Client: Which surface of the target, a Roadblock/LAMTOR2 domain-containing protein from Neisseriaceae, does my 68-residue minibinder cover?

Target: MTRPILEGFLNQLHDNTPNLLASTIVSVDGIALAWLLSRHINPDCVGGMSAALLSLGSRAAKELECGRLKQVVVEGDDGFTVLVQAGEQTVLVTTASAQAKLGLILVNTRDTVKQIRQLGQY

Starting binder: MSSRSSSRRRRRMRRVVEELTEDLRDLAKRNLRHLRERGREGSVEQVRKLFESILKLLENIEKRIDEQ

Predicted starting complex, target first:
């Protein structure tokens, strides 16, 4: 029932964000709830990987005294992936090309997270 | 620096790695169960291998801590 609403948020995010390649909304247990991904990419693998990264990031933030984890950024030679906590139980995962401006990605993903939080279920 | 200070750092690091390993094992169990329940059986082996590779990295870190 809620998946079409979440897909709508992802479509809007992609429409407003140059160089955004992919996005997925994932539960904290790694279950993909909605996604816009290339056909060869398995959303279940994105979900599992994202949950593992958040678990590792949360432990690192605690150990390094950074407090509660807000986001994880993974940057490679050809692009980057940003994981932003959307609510108590969800995460917005975005992948962008190397030409993307990280600052714009962060602003737009945080706006999308606000929309997800307003549903009150995520 | 004192050997007591070095021992405390090793014990803290071991505990952090142990808790992280336990969290990831629990996460993997929940995730794979959820995939099966949602009819995503075709993804289970691929996702299991992803979790196993991460857990193996943590095992190697634990061994390096124990080796001093």
């Amino acid at each position: 029932m809620t998946r079409p609403i979440l897909e709508g948020f992802l479509n809007q995010l992609h429409d407003n964000t140059p160089n955004l390649l992919a996005s997925t909304i994932v539960s904290v247990d790694g279950i993909a709830l909605a996604w816009l991904l290339s056909r060869h990419i398995n959303p279940d693998c994105v979900g599992g990987m994202s949950a593992a990264l958040l678990s590792l990031g949360s432990r690192a933030a605690k150990e390094l005294e950074c407090g509660r984890l807000k986001q994880v950024v993974v940057e490679g030679d050809d692009g980057f992936t940003v994981l932003v906590q959307a609510g108590e139980q969800t995460v917005l995962v975005t992948t962008a090309s190397a030409q993307a401006k990280l600052g714009l990605i962060l602003v737009n993903t945080r706006d999308t997270v606000k929309q997800i939080r307003q549903l009150g279920q995520y | 620096m004192s050997s007591r200070s070095s021992s405390r750092r090793r014990r803290r690091m071991r505990r952090v790695v142990e808790e992280l390993t336990e969290d990831l094992r629990d996460l993997a169990k929940r995730n794979l169960r959820h995939l099966r329940e949602r009819g995503r059986e075709g993804s289970v082996e691929q996702v299991r291998k992803l979790f196993e590779s991460i857990l193996k990295l943590l095992e190697n870190i634990e061994k390096r801590i124990d080796e001093q």

Consultant: Its two helices cover a helical face of the target that includes Cys45, Gly48, Met49, Ala51, Ala52 and Leu56, plus a loop carrying Asp29 and Ile31. The target's Asp44, Arg59 and Glu63 add further charges. Every structure and effect discussed here is a prediction, with no binding measurement behind it.

Client: The first round mutates the binder with R12W and L50I. What happens?

Consultant: The pair scores above the start and becomes the working design. Trp12 replaces a salt bridge to target Glu63 with a hydrogen bond, while binder Arg15 gains a bridge there. Ile50 keeps leucine's contact with target Met49 and adds Cys45. Either mutation could be responsible.

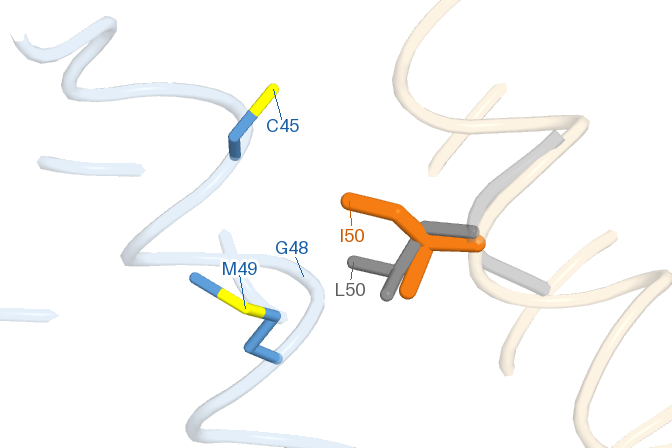
L50I beside target Cys45, Gly48 and Met49, with the old side chain gray, the new one orange and target residues blue. Only one of the repeated predictions is pictured each time, with dashes for its possible hydrogen bonds; the text follows the consensus of the predictions, so the two can differ.

Client: What about V16Y with Q46H?

Consultant: Predicted affinity is lower. Tyr16 reaches target Arg59 as well as Glu63, but His46 loses glutamine's hydrogen bond to target Asn42 and only grazes Cys45. That loss may outweigh the added contact.

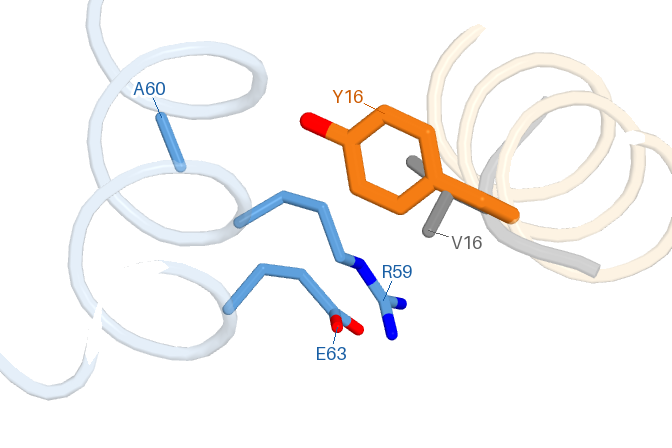
V16Y with target Arg59, Ala60 and Glu63.

Client: And R15G with L27E?

Consultant: They are predicted to be severely damaging, and the binder cannot be placed reliably. Arg15 had bridged to target Glu63, and Leu27 lay against target Asp29 and Ala51. Glutamate might repel Asp29, and glycine might loosen the helix.

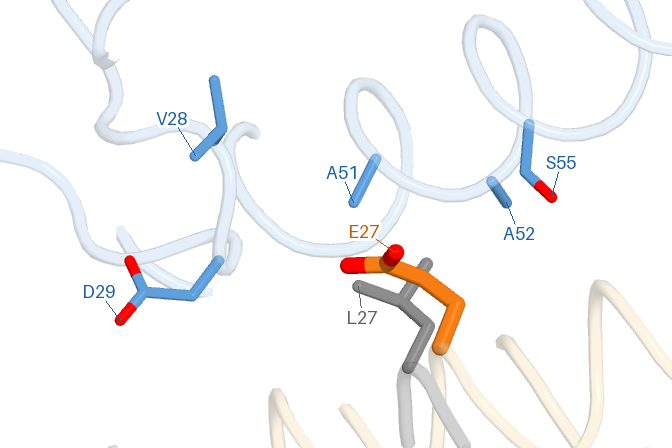
L27E with target Asp29, Ala51 and Ala52.

Client: How does E19D fare alone?

Consultant: It is predicted to be tolerated, with no real gain, so Glu19 stays. The shorter acid keeps both the salt bridge to target Arg59 and the proximity to negatively charged Glu63.

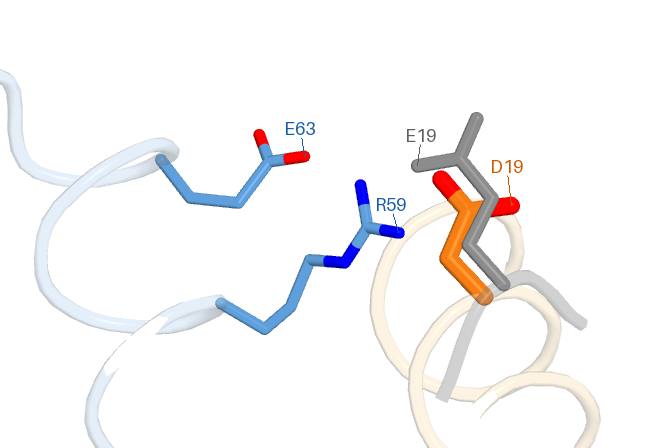
E19D with target Arg59 and Glu63.

Client: What do E19Q and I54V do?

Consultant: They score about level with the working design and are not kept. Gln19 hydrogen-bonds to target Arg59, giving up the salt bridge but also the like charge near Glu63. Position 54 shifts its faint contact from target Ala52 to Leu56. Binder Arg15 loses its bridge, and binder Arg30 its packing against target Asp29, so gains and losses may cancel.

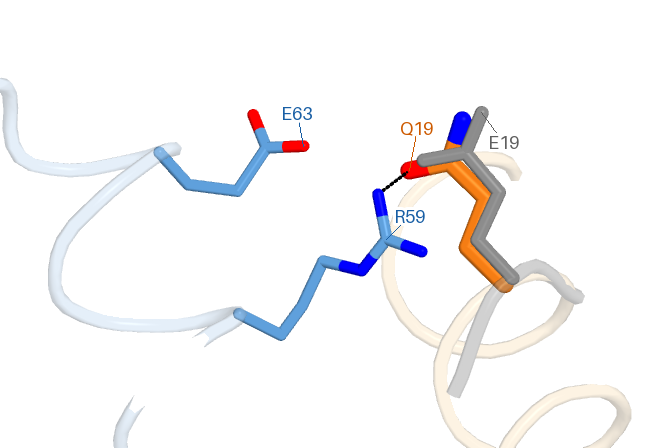
E19Q with target Arg59 and Glu63.

Client: What comes of L27F, R40Q and I54L?

Consultant: This round scores far below the working design, with no trustworthy model of the complex. Glutamine cannot reproduce Arg40's salt bridge to target Asp44, and phenylalanine may crowd Leu27's site. Ile54 had only brushed the target.

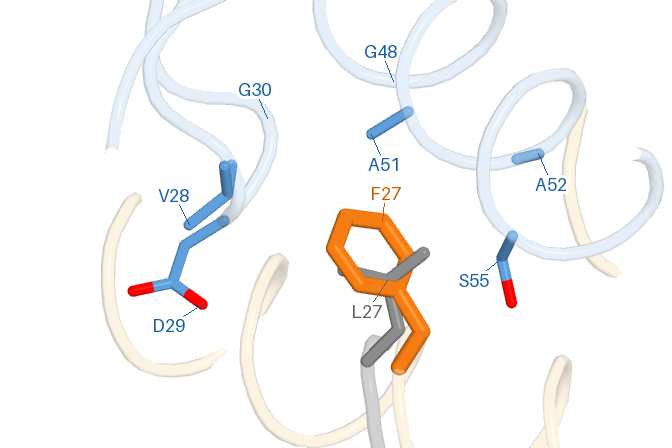
L27F with target Asp29, Ala51 and their neighbors.

Client: And L27M with L35E?

Consultant: Predicted affinity is much lower. Met27 retains leucine's contacts and adds target Ala52. Glu35 still lies against target Ile31 and Asp44, but now puts one acid beside another. Repulsion is a plausible cause, though methionine may contribute.

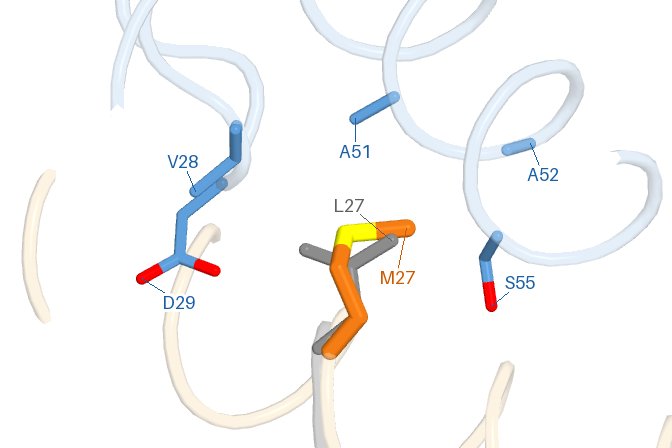
L27M with target Asp29, Ala51 and Ala52.

Client: How about D23N, L35Y and R40D?

Consultant: Together they are predicted to be highly damaging, leaving no dependable binding geometry. They remove the charges that paired Asp23 with target Arg59 and Arg40 with target Asp44. Asp40 could also repel Asp44, just where Tyr35 adds bulk.

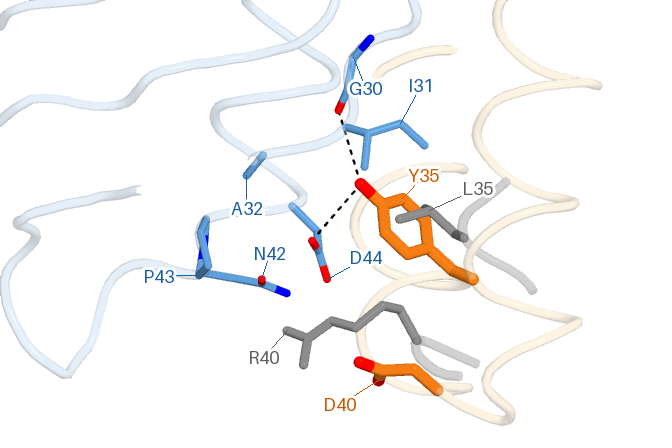
L35Y and R40D with target Ile31, Asn42 and Asp44.

Client: What follows from L35M and F51P?

Consultant: The design scores far below the working one, and its placement is uncertain. Phe51 had covered target Gly48, whose lack of a side chain leaves room for a ring. Proline removes that ring and may distort the second helix. The effect of Met35 cannot be separated.

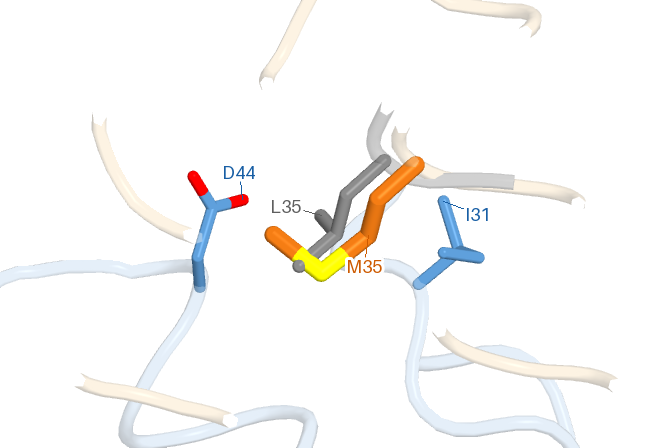
L35M with target Ile31 and Asp44.

Client: And E19S, D23N and L35M together?

Consultant: Predicted affinity is lower. Both salt bridges to target Arg59 go: Ser19 offers a hydrogen bond instead, while Asn23 merely skims target Ser55. Met35 keeps target Asp44 but loses Ile31, and binder Arg15 loses its bridge. Several losses may add up.

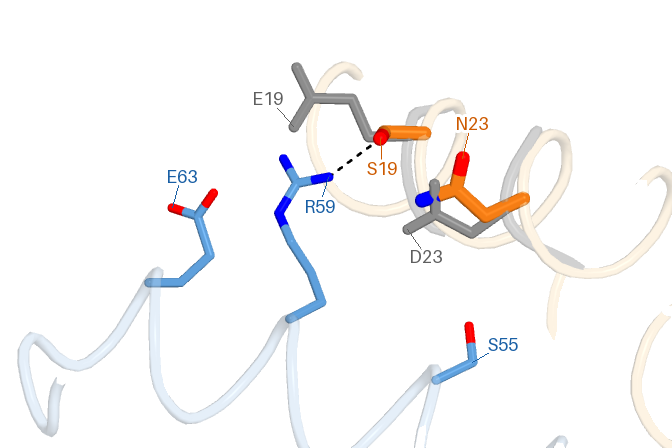
E19S and D23N with target Ser55, Arg59 and Glu63.

Client: What about E19A with D26P?

Consultant: The pair is predicted to be advantageous and joins the working design. Ala19 still rests against target Arg59, without the salt bridge or the like charge near Glu63. Position 26 has no stable target contact before or after, while binder Arg15's bridge and Arg30's packing are lost. The contacts don't readily explain the gain, especially as proline usually strains a helix.

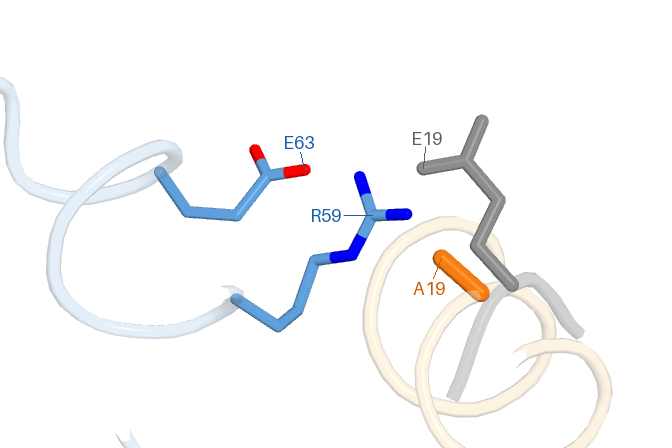
E19A with target Arg59 and Glu63.

Client: What does H34L do alone?

Consultant: It scores above the working design and is carried forward. Leucine gives up histidine's hydrogen bond to target Asp29 but stays against Asp29 and Ile31. A nonpolar fit beside Ile31 seems to matter more than that bond.

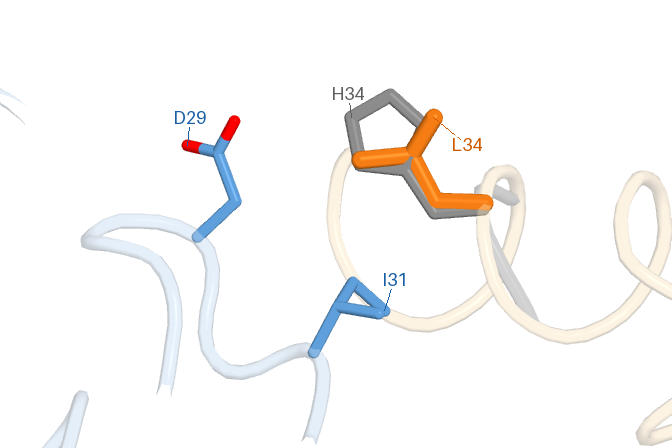
H34L with target Asp29 and Ile31.

Client: And D23Y?

Consultant: Predicted affinity is far lower. The salt bridge to target Arg59 gives way to a glancing contact with Ser55. This single mutation suggests the charge pair matters, although tyrosine's bulk may also hurt.

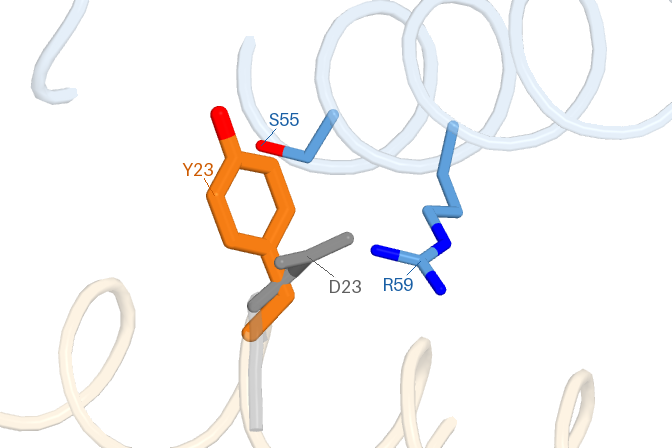
D23Y with target Ser55 and Arg59.

Client: How do R15K, L27F and S43H fare?

Consultant: They score far below the working design. Position 15 has no lasting target contact either way. Phe27 adds target Val28, and His43 keeps serine's hydrogen bonds to target Asn42 and Asp44 while its packing moves from Asp44 to Asn42 and Pro43. Binder Arg40 gains a hydrogen bond to the backbone of target Ala32. These contacts leave the drop unexplained, though the larger side chains may fit poorly.

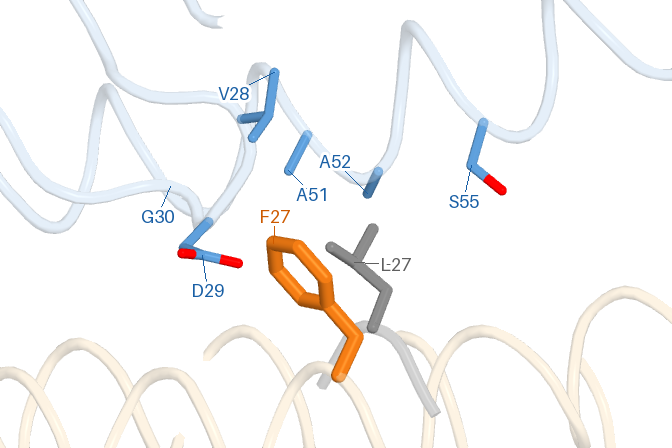
L27F with target Val28, Asp29 and Ala51.

Client: What about L20M, L24I and I54V?

Consultant: Predicted affinity is higher, and all three are kept. Met20 lies against target Leu56 and Arg59 as leucine did, Ile24 reaches target Leu56 in addition to Ala52, and Val54 remains marginal to the interface. Better coverage of hydrophobic Leu56 is a reasonable inference, but no single mutation can take the credit.

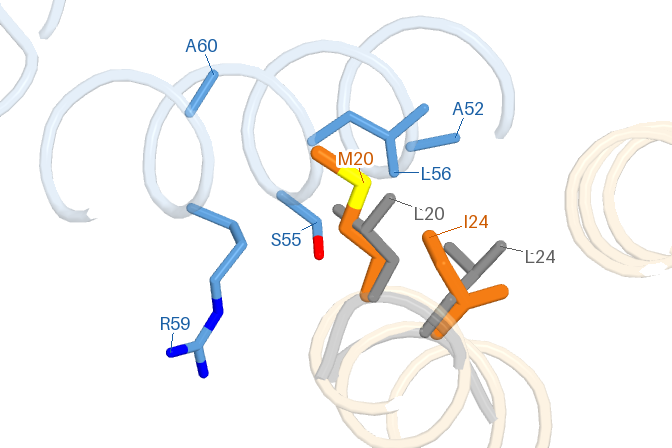
L20M and L24I with target Ala52, Leu56 and Arg59.

Client: And R15M, L34F and S43D?

Consultant: They are predicted to be strongly damaging. Met15 makes no consistent target contact, and Phe34 has the same partners as leucine. Asp43 keeps the hydrogen bond to target Asn42 but loses the one to Asp44, and probably repels that acid.

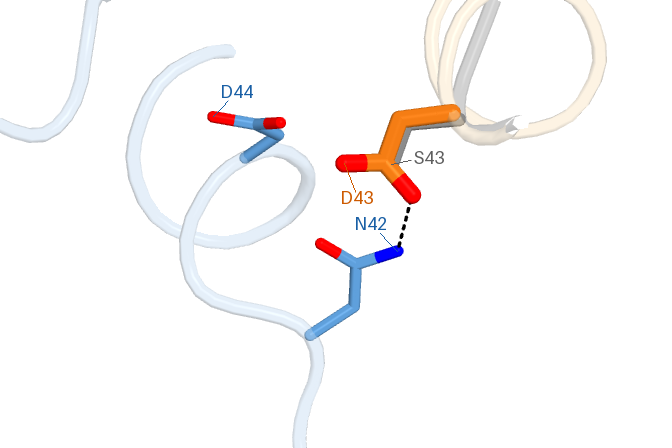
S43D with target Asn42 and Asp44.

Client: Which design is best overall?

Consultant: The one carrying R12W, E19A, L20M, L24I, D26P, H34L, L50I and I54V. It scores far above the start, with a confidently predicted interface.

Final binder: MSSRSSSRRRRWMRRVVEAMTEDIRPLAKRNLRLLRERGREGSVEQVRKIFESVLKLLENIEKRIDEQ

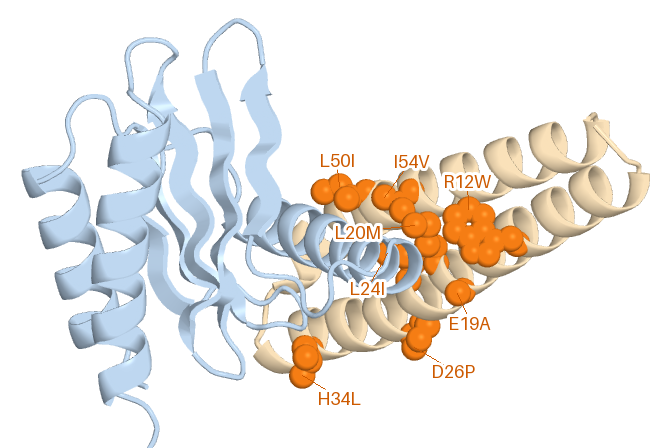
The final complex, with the target pale blue, the binder pale orange and side chains that differ from the start as orange spheres.

Client: So what does this target want from a binder?

Consultant: The predictions favor nonpolar side chains over the target's helical face: binder Met20 and Ile24 at Leu56, Leu27 at Ala51, Val47 and Ile50 at Cys45, and Phe51 at Gly48. Binder Leu34 and Leu35 cover the loop's Ile31.

Around these, they favor complementary charges, with binder Asp23, Arg30 and Arg40 facing target Arg59, Asp29 and Asp44, respectively. Neutral polar residues supply hydrogen bonds: binder Asn31 to the loop backbone, Ser43 to target Asn42 and Asp44, and Gln46 to Asn42. Binder position 19 needs no acid.

They disfavor replacing binder Asp23, placing acids at 27, 35, 40 or 43, and putting phenylalanine at 27 or proline at 51. Apart from D23Y, those warnings come from combined mutations, so each is an inference.